Side-chain swaps in a minibinder against a HicA toxin

The starting design is a helical minibinder of 91 residues that rests its first and third helices against a HicA family toxin from a Chitinophaga type II toxin-antitoxin system.

Target sequence: MNTMNLSNIPLDAVRAFLLQRDYHFGFVHSGHELWVKENMVRPVVLRAGFDPVPEFMIRNILRSMDVRGEELEGFVAARYGCTSGGGRKKDRKVPALL

Starting design: MTPLEKLKAAEDRLLAYGDEIERKVKKGDVDSAVKLYENEMKPFANKSFALAKEIEEGKLLPSRTVAISKNNFEVAVIQVEYILSKALAAQ

Folding the sequences together gives this model.
């Protein structure tokens, strides 16, 4: 089972990903943010009370955007410094003391 | 089925309704999409919310687990209502 690490994604990261994919904030309905994209029939719907966004909701969001989870994972890693599967501190190693 | 399996099955069925309604709208079959929503999806969503309420009141699942499923039901309905509203306005 090869699963992406889509847990604990901050809501602001999801909003940034939507913007990168040409979605725009539309309006709020019943405590939900509707995000829309030109030529896409299906809106993406977010709720501020779920931050970080639960993985089950991430799956629904990705389905609505018609994008693969790898794209979101890569976006988060590139922009927010979170790498999947990594427990090593390659990007934050102690400065060379020599 | 366990309470969690029932909630997830309801989520999946609502998503399937949403997919079919979107397909109908994309083909220009707006009246058929509205009928599918009103006659099938909306009644099923109401039953799904009632199921979640029973599970929550019976404490059969953690409140947050139920809240996630309820939100997924809400999202599915909101998405379809938006799709249909836009499709009807364009006629």
């Amino acid at each position: 089972m090869n699963t992406m690490n889509l847990s604990n994604i901050p809501l602001d990261a999801v909003r940034a990903f939507l913007l990168q994919r040409d979605y725009h904030f539309g309006f709020v309905h019943s405590g939900h943010e509707l995000w829309v994209k030109e030529n896409m029939v299906r809106p993406v719907v977010l709720r501020a009370g779920f931050d970080p966004v639960p993985e089950f909701m991430i799956r629904n969001i990705l389905r609505s955007m018609d994008v693969r989870g790898e794209e979101l994972e890569g976006f988060v890693a590139a922009r927010y410094g979170c790498t999947s599967g990594g427990g090593r501190k390659k990007d934050r190693k102690v400065p060379a003391l020599l | 089925m366990t309470p969690l399996e029932k909630l997830k099955a309801a989520e999946d069925r609502l998503l399937a309704y949403g997919d079919e309604i979107e397909r109908k709208v994309k083909k220009g079959d707006v009246d058929s999409a509205v009928k599918l929503y009103e006659n099938e999806m909306k009644p099923f969503a109401n039953k799904s919310f009632a199921l979640a309420k029973e599970i929550e009141e019976g404490k059969l699942l953690p409140s947050r687990t139920v809240a996630i499923s309820k939100n997924n039901f809400e999202v599915a309905v909101i998405q379809v209502e938006y799709i249909l509203s836009k499709a009807l306005a364009a006629q």

Helix 3 lies across the target's strands, with binder Val75, Ile78 and Tyr82 covering largely hydrophobic surface. From helix 1, binder Asp19 and Glu22 form salt bridges to target Arg42, and Asp19 also pairs with target Arg63. All structures and outcomes here are computed rather than measured, so real binding may differ.

What happens with I68M and N71A on helix 3? Prediction: The pair is predicted to be neutral. Ile68 touches target Phe50, Pro54, Phe56 and Met57, whereas methionine keeps only Phe56. Ala71 also meets Phe56 but loses the hydrogen bond to target His32. The contacts do not explain why these losses are tolerated. The starting design remains the current lead.

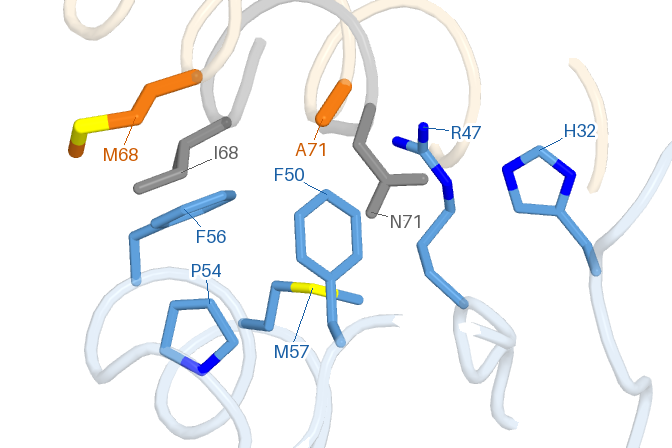
I68M and N71A near target His32, Phe50 and Phe56, with old side chains gray, new ones orange and target residues blue. Throughout, dashed lines are the polar contacts of just the one model drawn; a bond that most other predictions lack is treated as absent in the text.

How do E22W and Y82D fare? Prediction: Computed binding goes down sharply. Trp22 cannot keep the salt bridge to target Arg42. Tyr82 covers target Phe27, Leu34, Val36 and Pro43, while aspartate reaches only Leu34 and Pro43, probably leaving a charge in greasy surroundings.

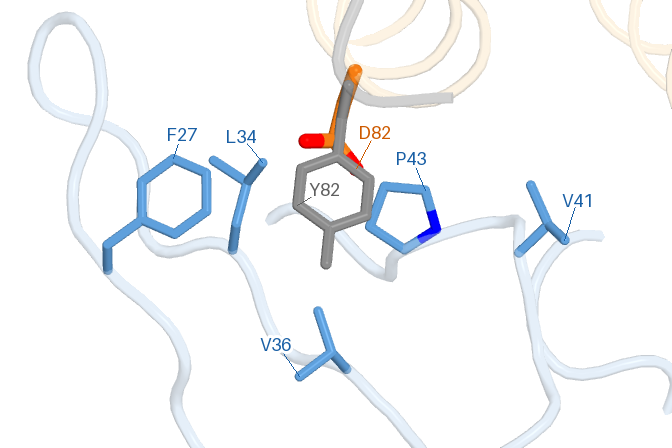
Y82D beside target Phe27, Leu34, Val36 and Pro43.

What about E22Y and Y82M at the same positions? Prediction: This mutant is expected to be a weaker binder. The salt bridge from position 22 disappears again. Met82 loses target Val36 but retains Phe27, and its hydrophobic character may be why the setback is smaller.

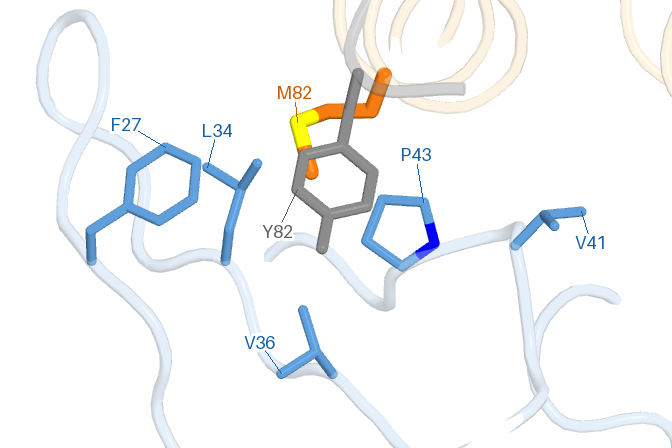
Y82M beside target Phe27, Leu34, Val36 and Pro43.

What follows from I78V with I83F? Prediction: The combination is computed to be unfavorable. The shorter Val78 keeps target Leu34 but no longer reaches His29 or His32. Phe83 adds target Met40 and Pro43 to its neighbors, so a wider footprint on this loop does not guarantee a gain.

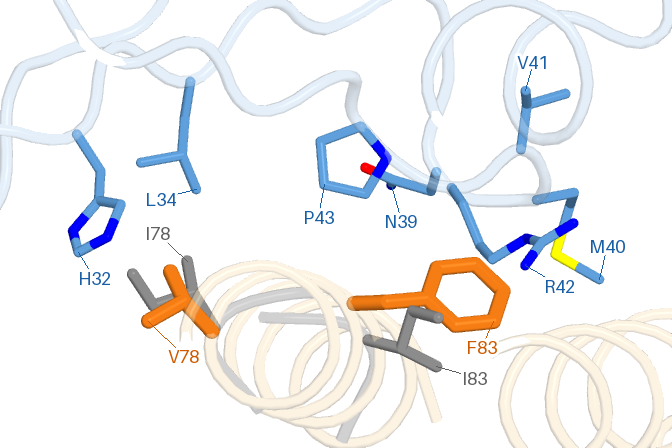
I78V and I83F with target His32, Leu34 and the loop around Val41.

How do K8Y and K26L on helix 1 compare? Prediction: The mutant is predicted to bind more tightly. Leu26 keeps the lysine's contact with target Val41, and is plausibly a better partner for that nonpolar side chain. Lys8 touches target Phe56, while Tyr8 has no consistent partner at this stage. Either swap could be responsible, and both enter the current lead.

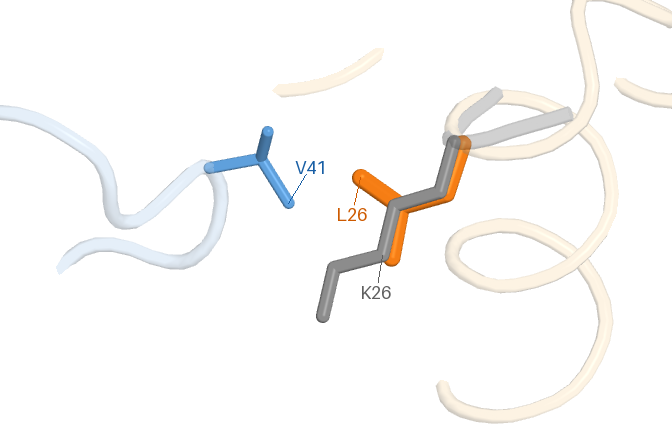
K26L next to target Val41.

What if E22D accompanies I83F? Prediction: These swaps are predicted to be strongly deleterious. Aspartate keeps the negative charge but only grazes target Arg42, losing the salt bridge and the contact with target Val41. Phe83 again reaches target Met40. Side-chain length at position 22 seems to matter, though phenylalanine may share the blame.

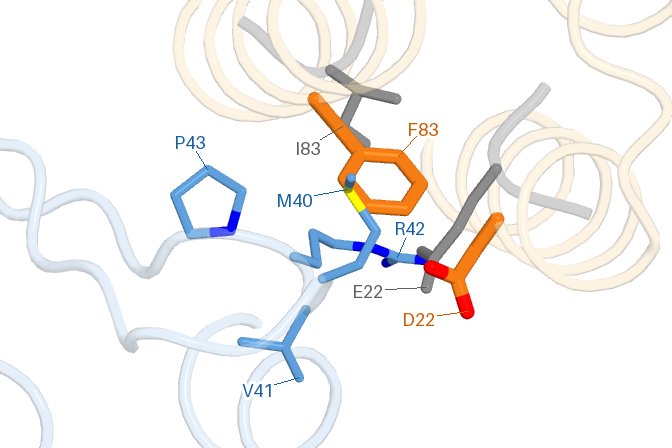
E22D and I83F around target Met40, Val41, Arg42 and Pro43.

Where do V75I and I83L take the design? Prediction: Computed binding falls steeply. Ile75 meets target Val45 just as valine does, while Leu83 gives up target Arg42 and merely brushes Val41. A tight requirement for shape is possible, but the contacts hardly account for so large a drop.

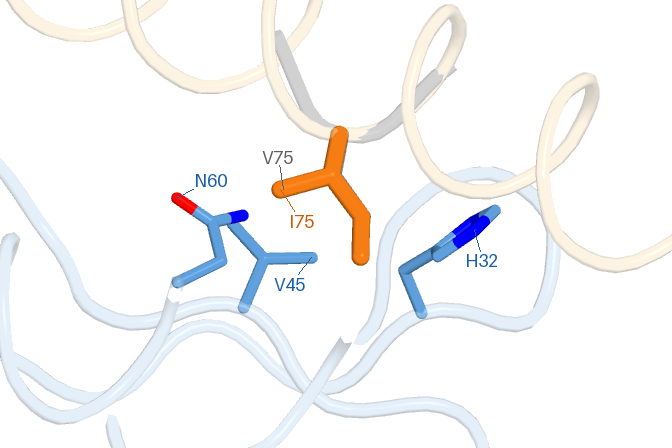
V75I among target His32, Val45 and Asn60.

What is the effect of E11H and F44Y? Prediction: The pair is predicted to be beneficial. In the current lead, binder Glu11 lies against target Phe56, and histidine does too, perhaps offering a more suitable ring surface. Binder position 44, on helix 2, has no lasting target contact before or after. The source of the gain is unclear, and both swaps carry forward.

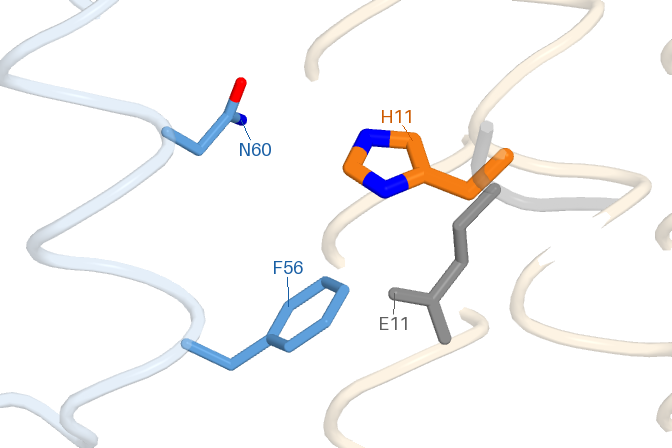
E11H near target Phe56 and Asn60.

How does the design respond to G18A and S69F? Prediction: Computed binding goes up. Gly18 only skims target Arg42 in the current lead, whereas Ala18 makes a backbone hydrogen bond to it, possibly because alanine steadies the helix. Phe69 replaces an uninvolved serine with an aromatic ring against target Phe56, which binder Ile68 also regains. Both swaps join the current lead, their separate contributions unknown.

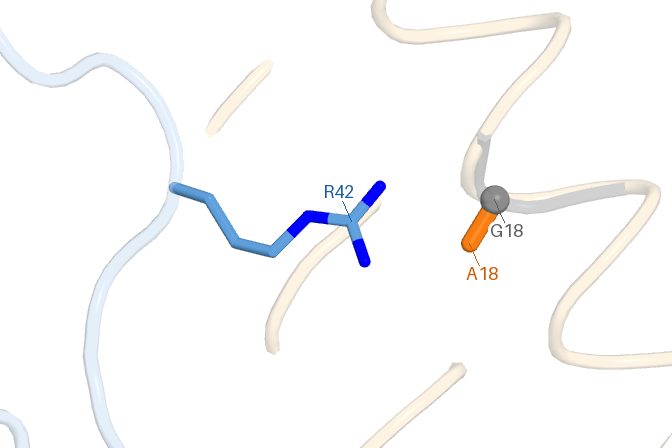
G18A beside target Arg42.

What do H11D and I83W do together? Prediction: The mutant is predicted to bind more weakly. Asp11 still meets target Phe56, though a charge may suit that ring poorly. Trp83 gains a hydrogen bond to the backbone of target Val41, but binder Ala18 loses its bond to target Arg42 and binder Glu22 sits less closely against that loop, suggesting crowding.

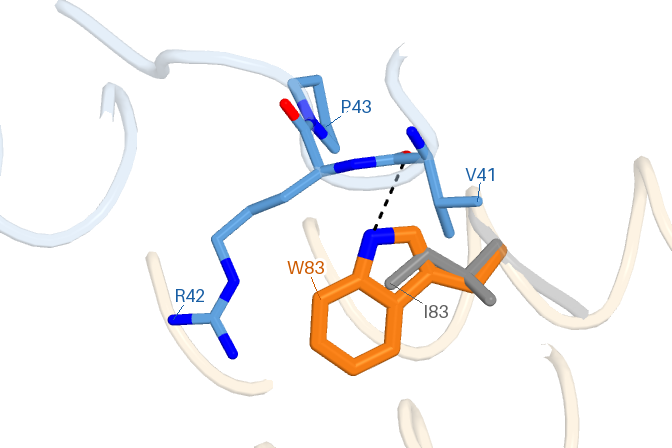
I83W with target Val41, Arg42 and Pro43.

What comes of A16S and K86R? Prediction: Computed binding is essentially unchanged. Neither binder position engages the target consistently before or after, which fits the result. The current lead stays.

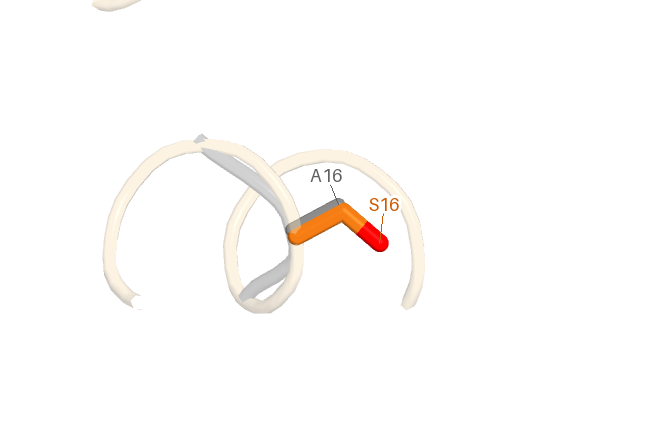
A16S, with no target residue near enough to draw.

How about F69N with Y82E? Prediction: This mutant is expected to be a far weaker binder. It cannot be placed reliably on the target, so its contacts are unknown. Polar side chains replace the rings that cover target Phe56 and the patch around target Phe27, probably removing important hydrophobic contact.

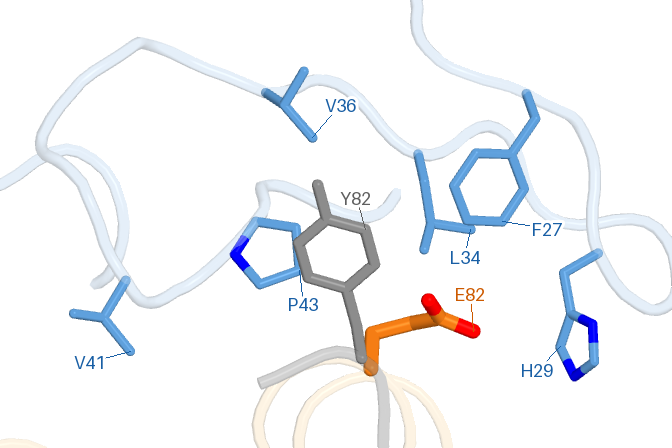
Y82E with target Phe27, Leu34, Val36 and Pro43.

What if A16S is paired with Q79E? Prediction: The pairing is computed to be unfavorable. Gln79 hydrogen bonds to target Ser64 and the backbone of target Pro43. Glutamate loses those bonds, despite gaining a salt bridge to target Arg42. Ser16 still has no partner and appeared in a neutral mutant, so the likelier cause is the loss of glutamine's hydrogen bond donor.

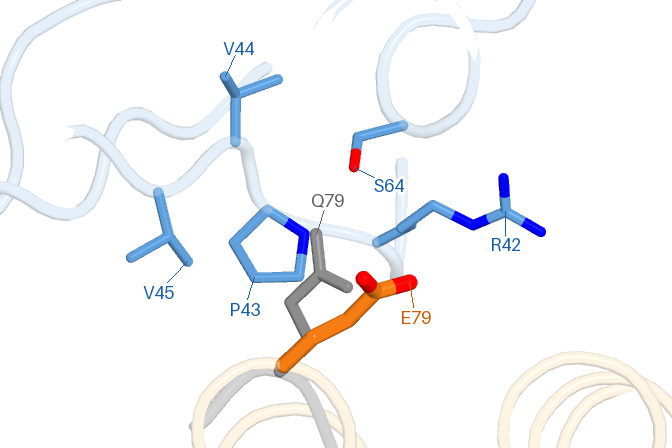
Q79E near target Arg42, Pro43 and Ser64.

What do L15Q and A67W bring? Prediction: The swaps are predicted to be neutral. Gln15 preserves leucine's contact with target Arg63 and adds a hydrogen bond, which may merely replace one with water. Trp67, like alanine, scarcely reaches target Phe50. Neither is kept.

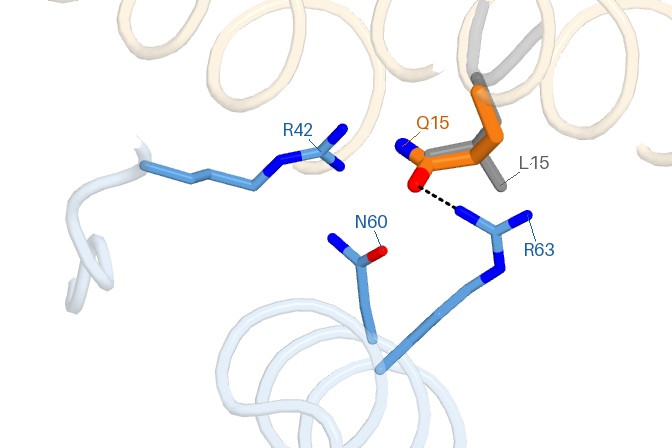
L15Q among target Arg42, Asn60 and Arg63.

How do D19E and Q79F play out? Prediction: The mutant is predicted to bind much more weakly. Despite having the same charge, Glu19 loses the salt bridges to target Arg42 and Arg63. Phe79 stays against target Arg42 and Pro43 but cannot make glutamine's hydrogen bonds. Both losses plausibly contribute.

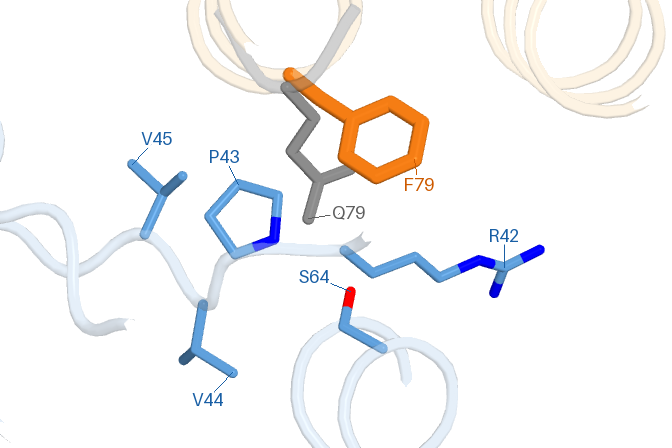
Q79F near target Arg42, Pro43 and Ser64.

What results from N71H and I83V? Prediction: Computed binding goes down. His71 stays beside target Phe50 and Met57 but drops the hydrogen bond to His32, and Val83 keeps target Val41 while losing Arg42. The neutral mutant containing N71A also lacks that bond, so histidine's bulk or the shorter valine may matter more.

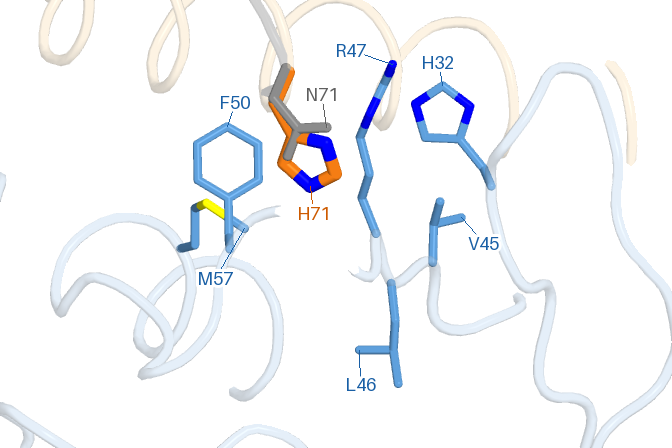
N71H among target His32, Arg47, Phe50 and Met57.

The best design overall carries K8Y, E11H, G18A, K26L, F44Y and S69F. It is expected to be a far stronger binder than the start, with a confidently modelled interface in which binder Tyr8 now touches target Phe56 and Leu97.

Final design: MTPLEKLYAAHDRLLAYADEIERKVLKGDVDSAVKLYENEMKPYANKSFALAKEIEEGKLLPSRTVAIFKNNFEVAVIQVEYILSKALAAQ

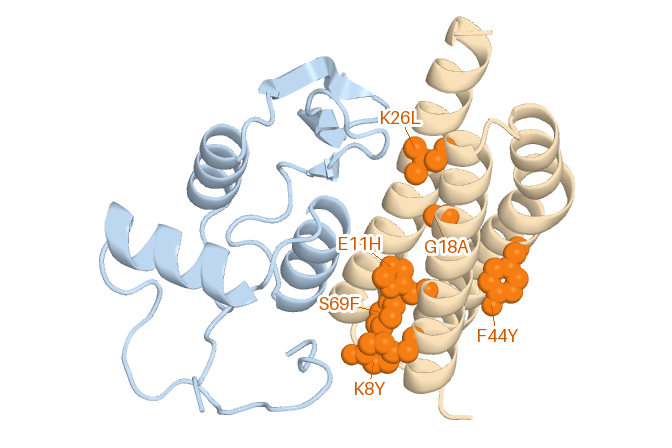
The final complex, with the target pale blue, the binder pale orange and the changed side chains as orange spheres.

Against this target, the predictions favor a polar core of precise reach: binder Asp19 and Glu22 for the target's arginines, and the Gln79 amide for target Pro43 and Ser64. Along helix 3, they favor aromatic Tyr82 over the hydrophobic patch, alongside Val75, Ile78 and Ile83. They also favor rings at binder positions 8, 11 and 69 around target Phe56, alanine at 18, and leucine at 26 against target Val41.

The swaps came in pairs, so individual preferences remain inferences. Still, the predictions argue against acids at 79 or 82, against changing the length of the acids at 19 and 22, and against replacing Ile83, since every mutant that does so has weaker computed binding.